Stepwise mutation of a nanobody against a Pseudomonas aeruginosa MBG domain-containing protein

The starting design is a 122-residue nanobody (VHH) that the modelling cannot place with confidence anywhere on its target, an MBG domain-containing protein from Pseudomonas aeruginosa. The structures and binding effects described here are computed estimates that only experiments could confirm.

Target sequence, possibly one domain of the protein: VYGINQGGLGRISGNYDLDYKGNNLTINKALLNVIAEGKTKVYGDADPRLTYPVSGLRNGDSAGSILTGGLNRDAGENVGVYGINQGDLALNSGNYDLSYQGNNLTITKALLNVIADA

Starting design: QVQLQESGGGLVQAGGSLRLSCAAAGRISSNGFMGWFRQAPGKEREFVGTMDLSDGDTYYADSVKGRFIISRDNAKNTVYLQMNSLKPEDTAVYYCAATGDDDIPPGAYVYWGQGTQVTVSS

Here is the predicted structure of the unmutated complex.
């Protein structure tokens, strides 16, 4: 909360007291939205790198200065659906609140070719 | 510090093709991502596709796989989105986006273009 000075405001009439107090400027935190992107891989492939758009950056702030860490995902390598989680992604700034929305990594079946020789 | 500018949007008939370009001014890290998002009226922004700049691998949303192709011209710091077999459902503002310097934080798209309108008429 920051103070605001009364500049230039004067009395309107000598019959009234002007009760001006500097009102504080309240700077509310900006909302930084992080929405994980869904990913797919074939069974046996390496995991794709996890990604997300960042929206809500203010005042020219860089994401690298206000975020630390990164996303992770539920463990497992079998065919199935695995949550993509916030992991250790965290704010390194008191000027933001972080909103996280997850998504999934889907592991699909690999194709096995069986060819019979003559 | 990086500025992205999309171009190539417009009106196209269903079944047609359109190629978008995203030119980057400034230094783009070779270990990040540069790609495309879109937002249709009344819908949330959605991922379209991206290129991993470290190896050139591309990744696409299911709704565009097989129809959209991302390529790049490293000499010009430019990424392209070739959109084929367009459908009315592809109508949206298309945004180019890039991850931060040295991909920090990893995978975060922090640079955004102003968007280019693509309209697909039936």
């Amino acid at each position: 909360v920051y103070g605001i000075n009364q500049g230039g405001l004067g009395r309107i009439s000598g019959n009234y007291d002007l009760d001006y107090k500097g009102n504080n400027l309240t700077i509310n935190k900006a909302l930084l939205n992080v929405i994980a992107e869904g990913k797919t891989k074939v069974y046996g492939d390496a995991d794709p790198r996890l990604t997300y758009p960042v929206s809500g950056l203010r005042n020219g702030d860089s994401a690298g200065s206000i975020l630390t860490g990164g996303l992770n995902r539920d463990a497992g390598e079998n065919v199935g659906v695995y949550g993509i989680n916030q992991g250790d992604l965290a704010l390194n700034s008191g000027n933001y609140d972080l909103s996280y929305q997850g998504n999934n990594l889907t592991i699909t079946k690999a194709l096995l070719n069986v060819i019979a020789d003559a | 510090q990086v500025q992205l500018q999309e171009s190539g949007g417009g009106l196209v008939q269903a079944g047609g093709s359109l190629r978008l370009s995203c030119a980057a001014a400034g230094r783009i890290s070779s270990n990040g991502f540069m790609g495309w998002f879109r937002q249709a009226p009344g819908k949330e922004r959605e991922f379209v596709g991206t290129m991993d700049l470290s190896d050139g691998d591309t990744y696409y949303a299911d709704s565009v796989k097989g129809r959209f192709i991302i390529s790049r011209d490293n000499a010009k710091n430019t990424v392209y989105l070739q959109m084929n077999s367009l459908k009315p459902e592809d109508t949206a503002v298309y945004y180019c986006a890039a991850t931060g310097d040295d991909d920090i934080p990893p995978g975060a798209y922090v640079y955004w273009g102003q968007g280019t309108q693509v309209t697909v008429s039936s």

Residues are numbered sequentially along each chain, not by an antibody scheme. Each step mutates the running best, initially the starting design, and is compared with it.

Step 1 is Gly107→Pro, in CDR3. Next to the running best, this variant is predicted to bind worse. Neither design has a reliable pose, so contacts cannot explain the difference, although proline does stiffen a loop and remove a backbone NH. Glycine stays.

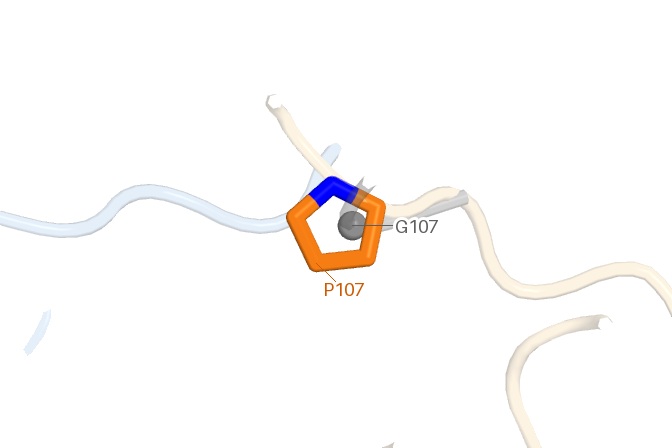
Gly107→Pro with the old binder laid onto the new pose, the old side chain gray and the new one orange; target residues, blue in close-ups, are too distant to appear. Each close-up shows one of several predicted models, with close polar atoms joined by dashes; the text counts only contacts that most of the models share.

Step 2, Ile104→Ala, shortens a hydrophobic CDR3 side chain. The variant is expected to bind about as strongly as the running best. The pose remains uncertain and offers no explanation, and the mutation is not kept.

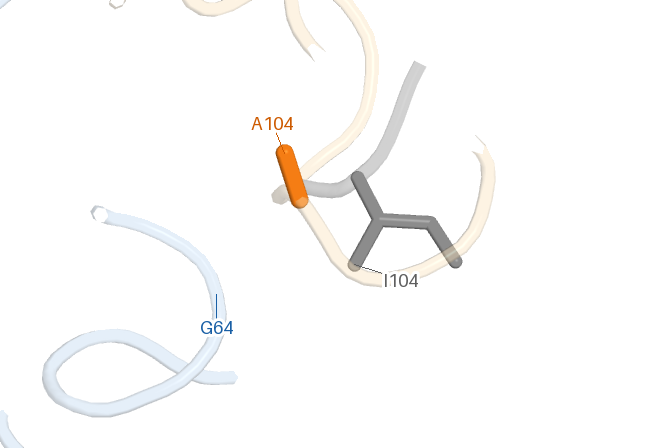
Ile104→Ala, shown with target Gly64.

In step 3, Tyr59→Gln in CDR2 yields a binder predicted to grip the target more firmly. A credible pose now emerges, with Gln59 resting against target Lys39 and Pro48 and hydrogen bonding to the backbone of target Thr40. A slim, flexible amide may reach this strand backbone more easily than a rigid aromatic ring can. The variant becomes the running best.

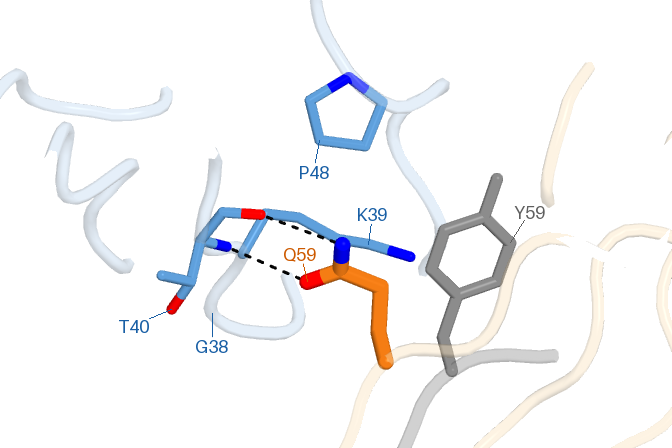
Tyr59→Gln, shown with target Gly38, Lys39, Thr40 and Pro48.

Step 4 is Ile104→Asn, and the variant is predicted to bind about as well as the running best. Both side chains only graze Gly64 in the target's helix, which may be why exchanging a hydrophobic group for a polar one matters so little. Isoleucine stays.

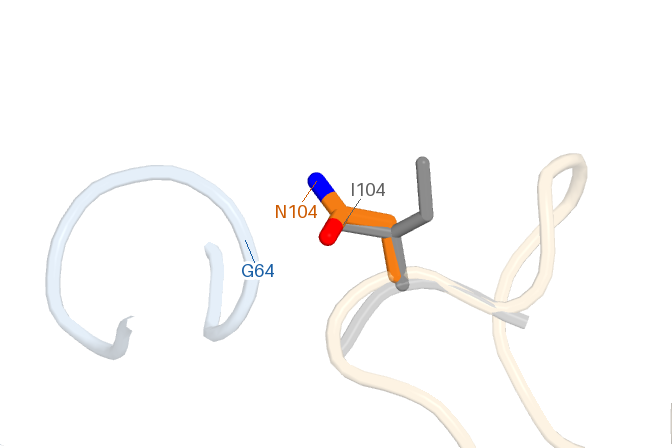
Ile104→Asn, shown with target Gly64.

Step 5 combines Phe33→Asp/Pro106→Arg, in CDR1 and CDR3. This variant is predicted to bind more strongly. Phe33 lay against target Arg49 and Thr51, whereas Asp33 gives up the threonine and forms a salt bridge with the arginine. Pro106 only brushed target Leu50, Tyr52 and Gly69. Arg106 hydrogen bonds through its backbone to Tyr52 and to the backbone of Gly69, lies along Gly70 and forms a salt bridge with Asp88, all on the target.

Elsewhere, binder Val110 gains contact with target Ala63, binder Asp52 loses its salt bridge to target Arg49, and binder Tyr109 leaves target Pro53. Both new charges find partners, but this step cannot divide the credit between them. Both are carried forward.

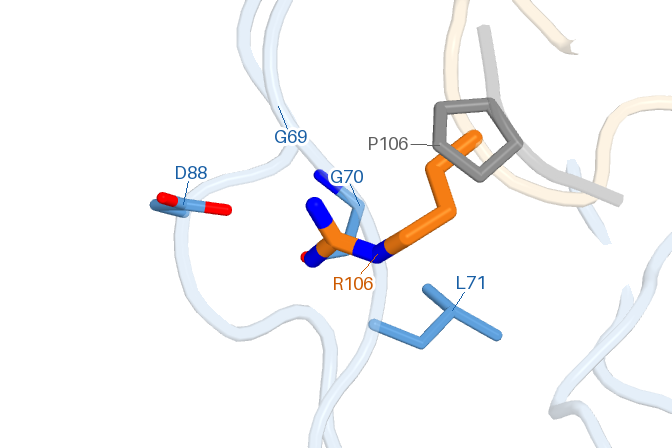
Pro106→Arg, shown with target Gly69, Gly70, Leu71 and Asp88.

In step 6, Tyr109→Ile in CDR3 gives a binder expected to hold the target about as firmly. Isoleucine loses the ring's contact with target Glu37 but still touches target Thr51 and Tyr52 and keeps the backbone pairing with target Tyr52 and Val54. Binder Pro105 gains target Leu89, while binder Arg106 loses target Gly70 and Asp88 and binder Val110 loses target Ala63. The preserved pairing suggests that much of this position's value lies in its main chain. Tyrosine stays.

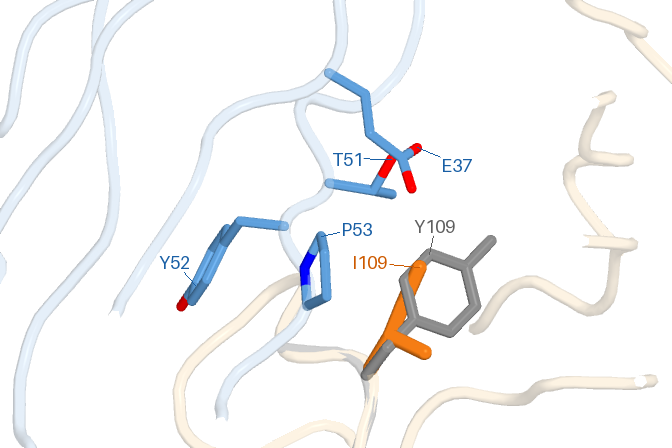
Tyr109→Ile, shown with target Glu37, Thr51, Tyr52 and Pro53.

Step 7 is Asp33→Leu/Pro105→Tyr/Ala108→Phe. Against the running best, the variant is predicted to bind far worse, and it has no dependable pose. Previously Asp33 paired with target Arg49, Pro105 sat against target Ala63 and Leu67, and Ala108 against target Tyr52. Aromatic rings may overfill those CDR3 sites, though no one mutation can be blamed. All three are discarded.

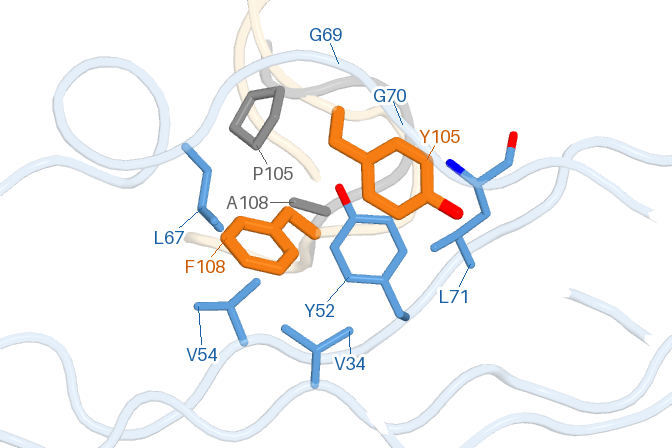
Pro105→Tyr/Ala108→Phe with the variant laid onto the earlier design's pose, near target residues including Tyr52, Val54, Leu67 and Gly69.

Step 8 brings Asp57→Gly in CDR2 and Thr99→Gly/Ala108→Ser in CDR3. The variant is expected to bind much less strongly, and its placement is uncertain. Asp57 and Thr99 had only marginal contact with target Pro48 and Arg49, respectively, so lost contacts explain little. The glycines may loosen the loops, or serine's hydroxyl may suit target Tyr52 less well than alanine's methyl. None is kept.

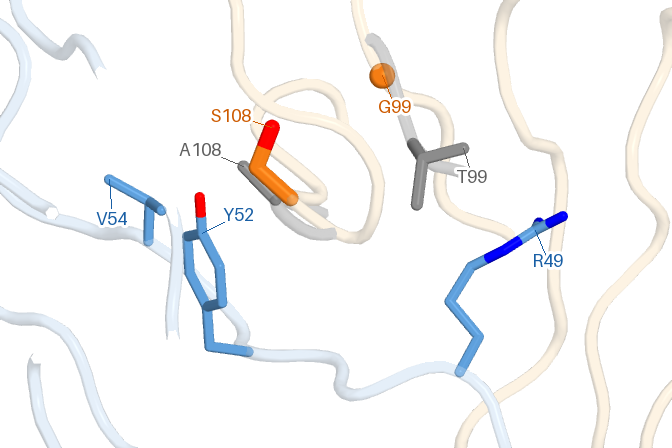
Ala108→Ser/Thr99→Gly, shown with target Arg49, Tyr52 and Val54.

In step 9, Gly107→Phe/Ala108→Asn yields a binder predicted to grip far less firmly, with no trustworthy pose. In the running best, Gly107 pairs its backbone with that of target Tyr52 while Ala108 nestles against the same residue. Such a close approach plausibly leaves little room for larger side chains. The pair is dropped.

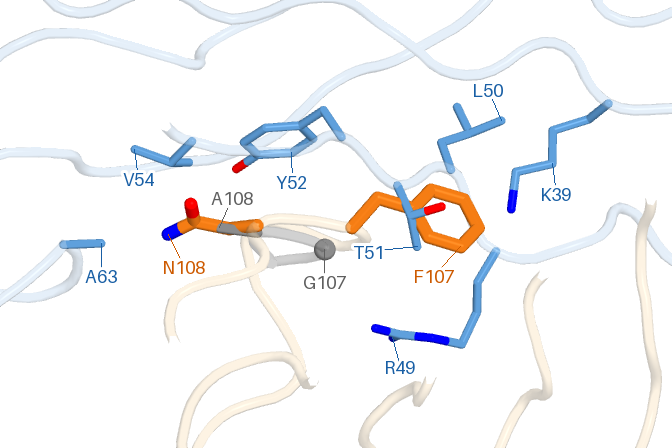
Gly107→Phe/Ala108→Asn with the variant laid onto the earlier design's pose, near target residues including Arg49, Leu50, Thr51 and Tyr52.

Step 10 is Asp33→Val, and this variant is predicted to bind better than the running best. Valine gives up the salt bridge to target Arg49 but lies against both that residue and target Thr51. Binder Asp52 recovers its own bridge to Arg49, binder Ser54 hydrogen bonds to the same arginine, and binder Pro105 reaches target Thr68. Binder Phe37 loses target Glu37, and binder Tyr109 and Val110 lose their links to target Val54.

Position 33 therefore seems not to need a charge. A compact nonpolar group may serve better by covering the arginine's aliphatic stem and leaving its charged tip to CDR2. Val33 is carried forward.

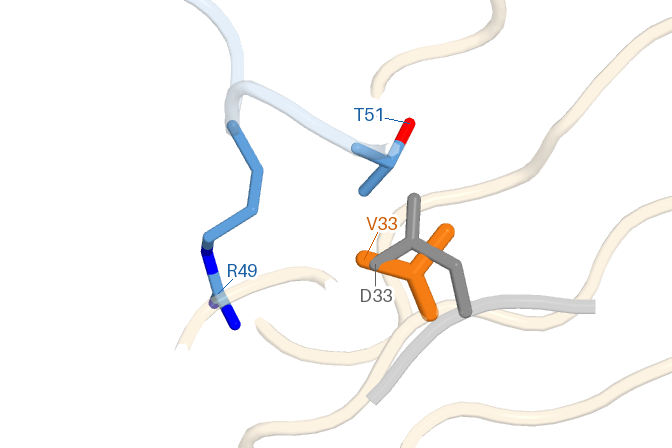
Asp33→Val, shown with target Arg49 and Thr51.

Step 11 combines Asp52→Arg/Gln59→Tyr/Arg106→Pro. The variant is computed to bind far less strongly, and it can no longer be placed reliably. Binder residue 52 turns from a partner of target Arg49 into a like charge. The two reversions remove the glutamine that bonded to target Thr40 and the arginine that engaged target Tyr52, Gly69, Gly70 and Asp88. Any of these could contribute, and none is kept.

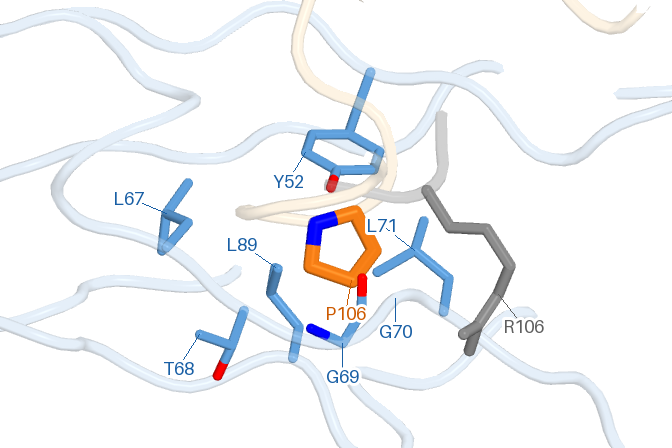
Arg106→Pro with the variant laid onto the earlier design's pose, near target residues including Tyr52, Gly69, Gly70 and Leu71.

In step 12, Ile104→Asn, now in the newer background, gives a binder expected to grip just about as firmly. Isoleucine skims target Gly64, and asparagine skims both Gly64 and target Leu67. Neither appears to engage enough to matter, and isoleucine remains.

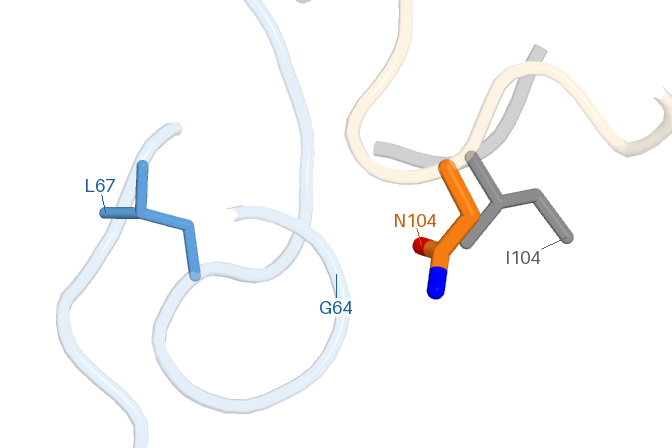
Ile104→Asn, shown with target Gly64 and Leu67.

Step 13 is Arg106→Ser. Compared with the running best, the variant is predicted to bind worse. Serine preserves the main-chain hydrogen bonds to target Tyr52 and Gly69 but loses the close fit along target Gly69 and Gly70 and the salt bridge to target Asp88. This single mutation indicates that the arginine side chain itself contributes, probably through both reach and charge. Arg106 stays.

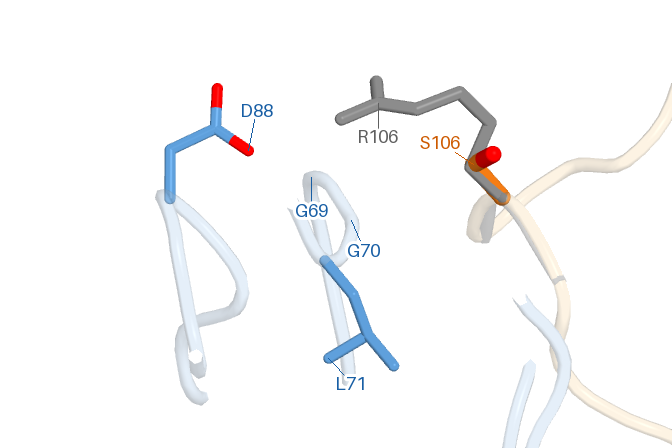
Arg106→Ser, shown with target Gly69, Gly70, Leu71 and Asp88.

Step 14, Thr50→Ser, removes a methyl group in CDR2. The variant is expected to bind about as strongly. Threonine makes glancing contact with target Glu37, Lys39 and Thr51, and serine with Lys39 alone, so the methyl apparently adds little. The running best is unchanged.

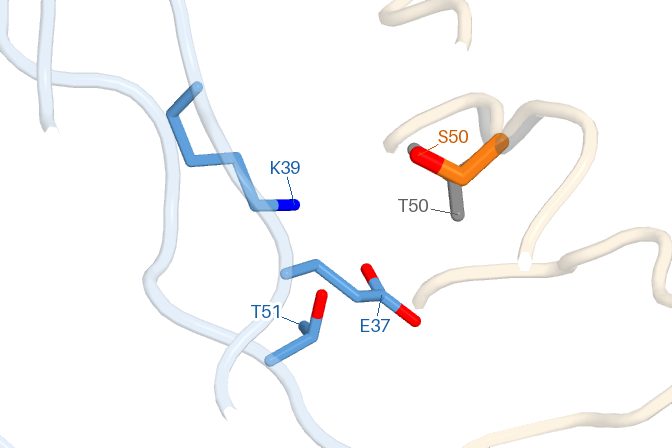
Thr50→Ser, shown with target Glu37, Lys39 and Thr51.

In step 15, Asp103→Ser/Pro105→Val/Gly107→Gln, all in CDR3, yields a binder predicted to hold the target far less firmly. Ser103 has no stable contact to replace the salt bridge to target Arg49. Val105 only grazes target Gly64, where proline fitted against target Ala63, Gly64, Leu67 and Thr68. Gln107 keeps the backbone pairing with target Tyr52, adds contact with target Leu50, Tyr52, Gly70 and Leu71, and hydrogen bonds to the Leu71 backbone.

Meanwhile, binder Arg106 loses its hold on target Tyr52 and Gly69, and binder Phe37 regains target Glu37. The glutamine's new contacts seem not to compensate for the losses along the loop, and the set is discarded.

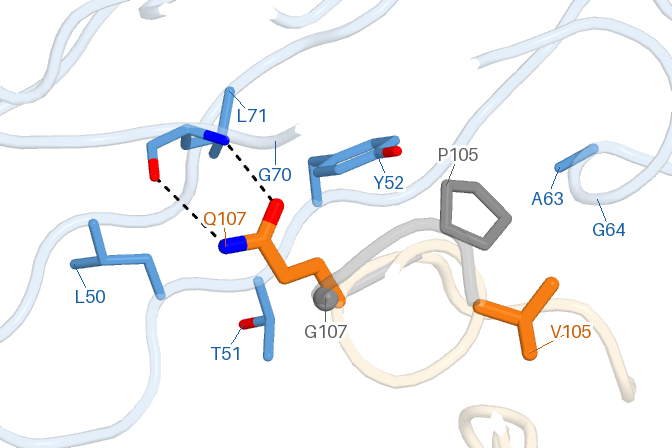
Gly107→Gln/Pro105→Val, shown with target residues including Leu50, Tyr52, Gly64, Gly70 and Leu71.

Step 16 is Thr50→Ser/Ile104→His/Tyr109→Phe. Next to the running best, this variant is predicted to bind better. Ser50 again only skims target Lys39. His104 settles against target Gly64, which isoleucine merely grazed, and hydrogen bonds to its backbone. Phe109 lacks the hydroxyl that bonded to target Glu37 and Thr51, but keeps the ring's contacts with them and with target Tyr52 and Pro53, and its backbone pairs with target Val54 as well as Tyr52.

Binder Phe37 gains target Glu37, binder Val110 gains target Ala63, and binder Trp112 hydrogen bonds to the backbone of target Val54, while binder Pro105 loses target Thr68. Since Thr50→Ser alone made little difference, His104 and Phe109 are the likelier contributors, but neither is isolated. All three are carried forward.

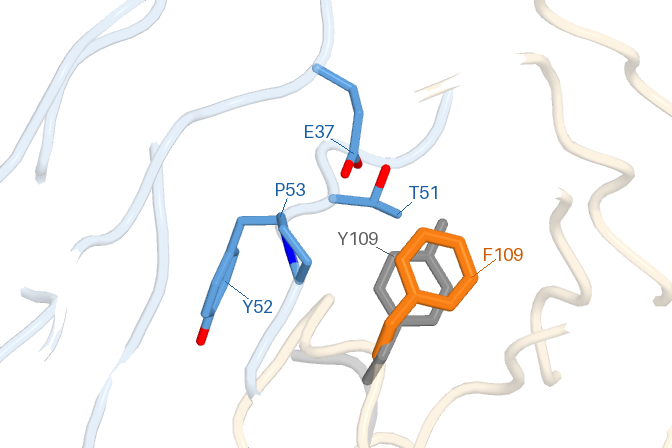
Tyr109→Phe, shown with target Glu37, Thr51, Tyr52 and Pro53.

Step 17 is Gly107→Val/Ala108→Tyr, and the variant is computed to bind much less strongly. Val107 keeps the backbone pairing with target Tyr52 and adds contact with target Arg49, Thr51 and Tyr52. Tyr108 extends beyond Tyr52 to target Val54 and Ala63 and hydrogen bonds to the backbone of target Gly64. However, binder Val33 and Asp103 both lose target Arg49, and binder Pro105 loses target Ala63. The added bulk may displace neighbouring anchors, and the pair is dropped.

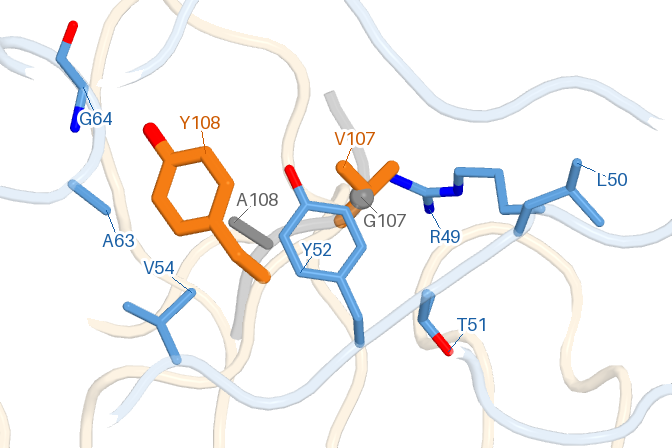
Gly107→Val/Ala108→Tyr, shown with target residues including Arg49, Thr51, Tyr52, Val54, Ala63 and Gly64.

The best design overall is that of step 16, which differs from the start by Phe33→Val/Thr50→Ser/Tyr59→Gln/Ile104→His/Pro106→Arg/Tyr109→Phe. It is predicted to bind far better than the starting design, with a confidently modelled interface.

Final design: QVQLQESGGGLVQAGGSLRLSCAAAGRISSNGVMGWFRQAPGKEREFVGSMDLSDGDTQYADSVKGRFIISRDNAKNTVYLQMNSLKPEDTAVYYCAATGDDDHPRGAFVYWGQGTQVTVSS

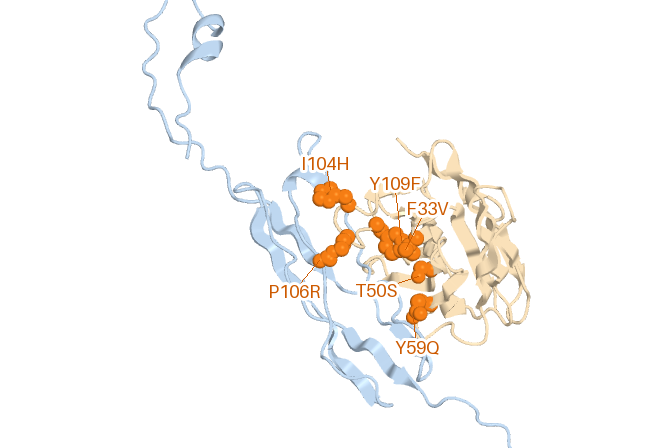
The final complex, with the target pale blue, the binder pale orange and the side chains that differ from the start as orange spheres.

For this target, the predictions favor a CDR3 that lies close along the loop from target Arg49 to Val54, with the backbones of binder Gly107 and Phe109 pairing with target Tyr52 and, for Phe109, Val54. Position 109 accepts an aromatic or branched hydrophobic side chain and needs no hydroxyl. Target Arg49 is best served by the acidic binder residues Asp52 and Asp103, with a compact nonpolar Val33 alongside. Glutamine at binder position 59 suits the backbone of target Thr40, and a long, positive arginine at 106 suits target Gly69, Gly70 and Asp88. Binder Pro105 and His104 cover the target's helix at Ala63 and Gly64, although positions 104 and 50 tolerate some variation. The binder's framework adds support, with Phe37 and Phe47 against target Glu37 and Trp112 against target Pro53.

The predictions argue against shortening Arg106 and, more tentatively, against removing the acids around target Arg49 or replacing Pro105, Gly107 or Ala108. Every variant altered at those last three positions is predicted to bind worse, though nearly all carry several mutations. Bulkier side chains there are best avoided even when they add contacts, because the gains can coincide with the loss of neighbouring anchors.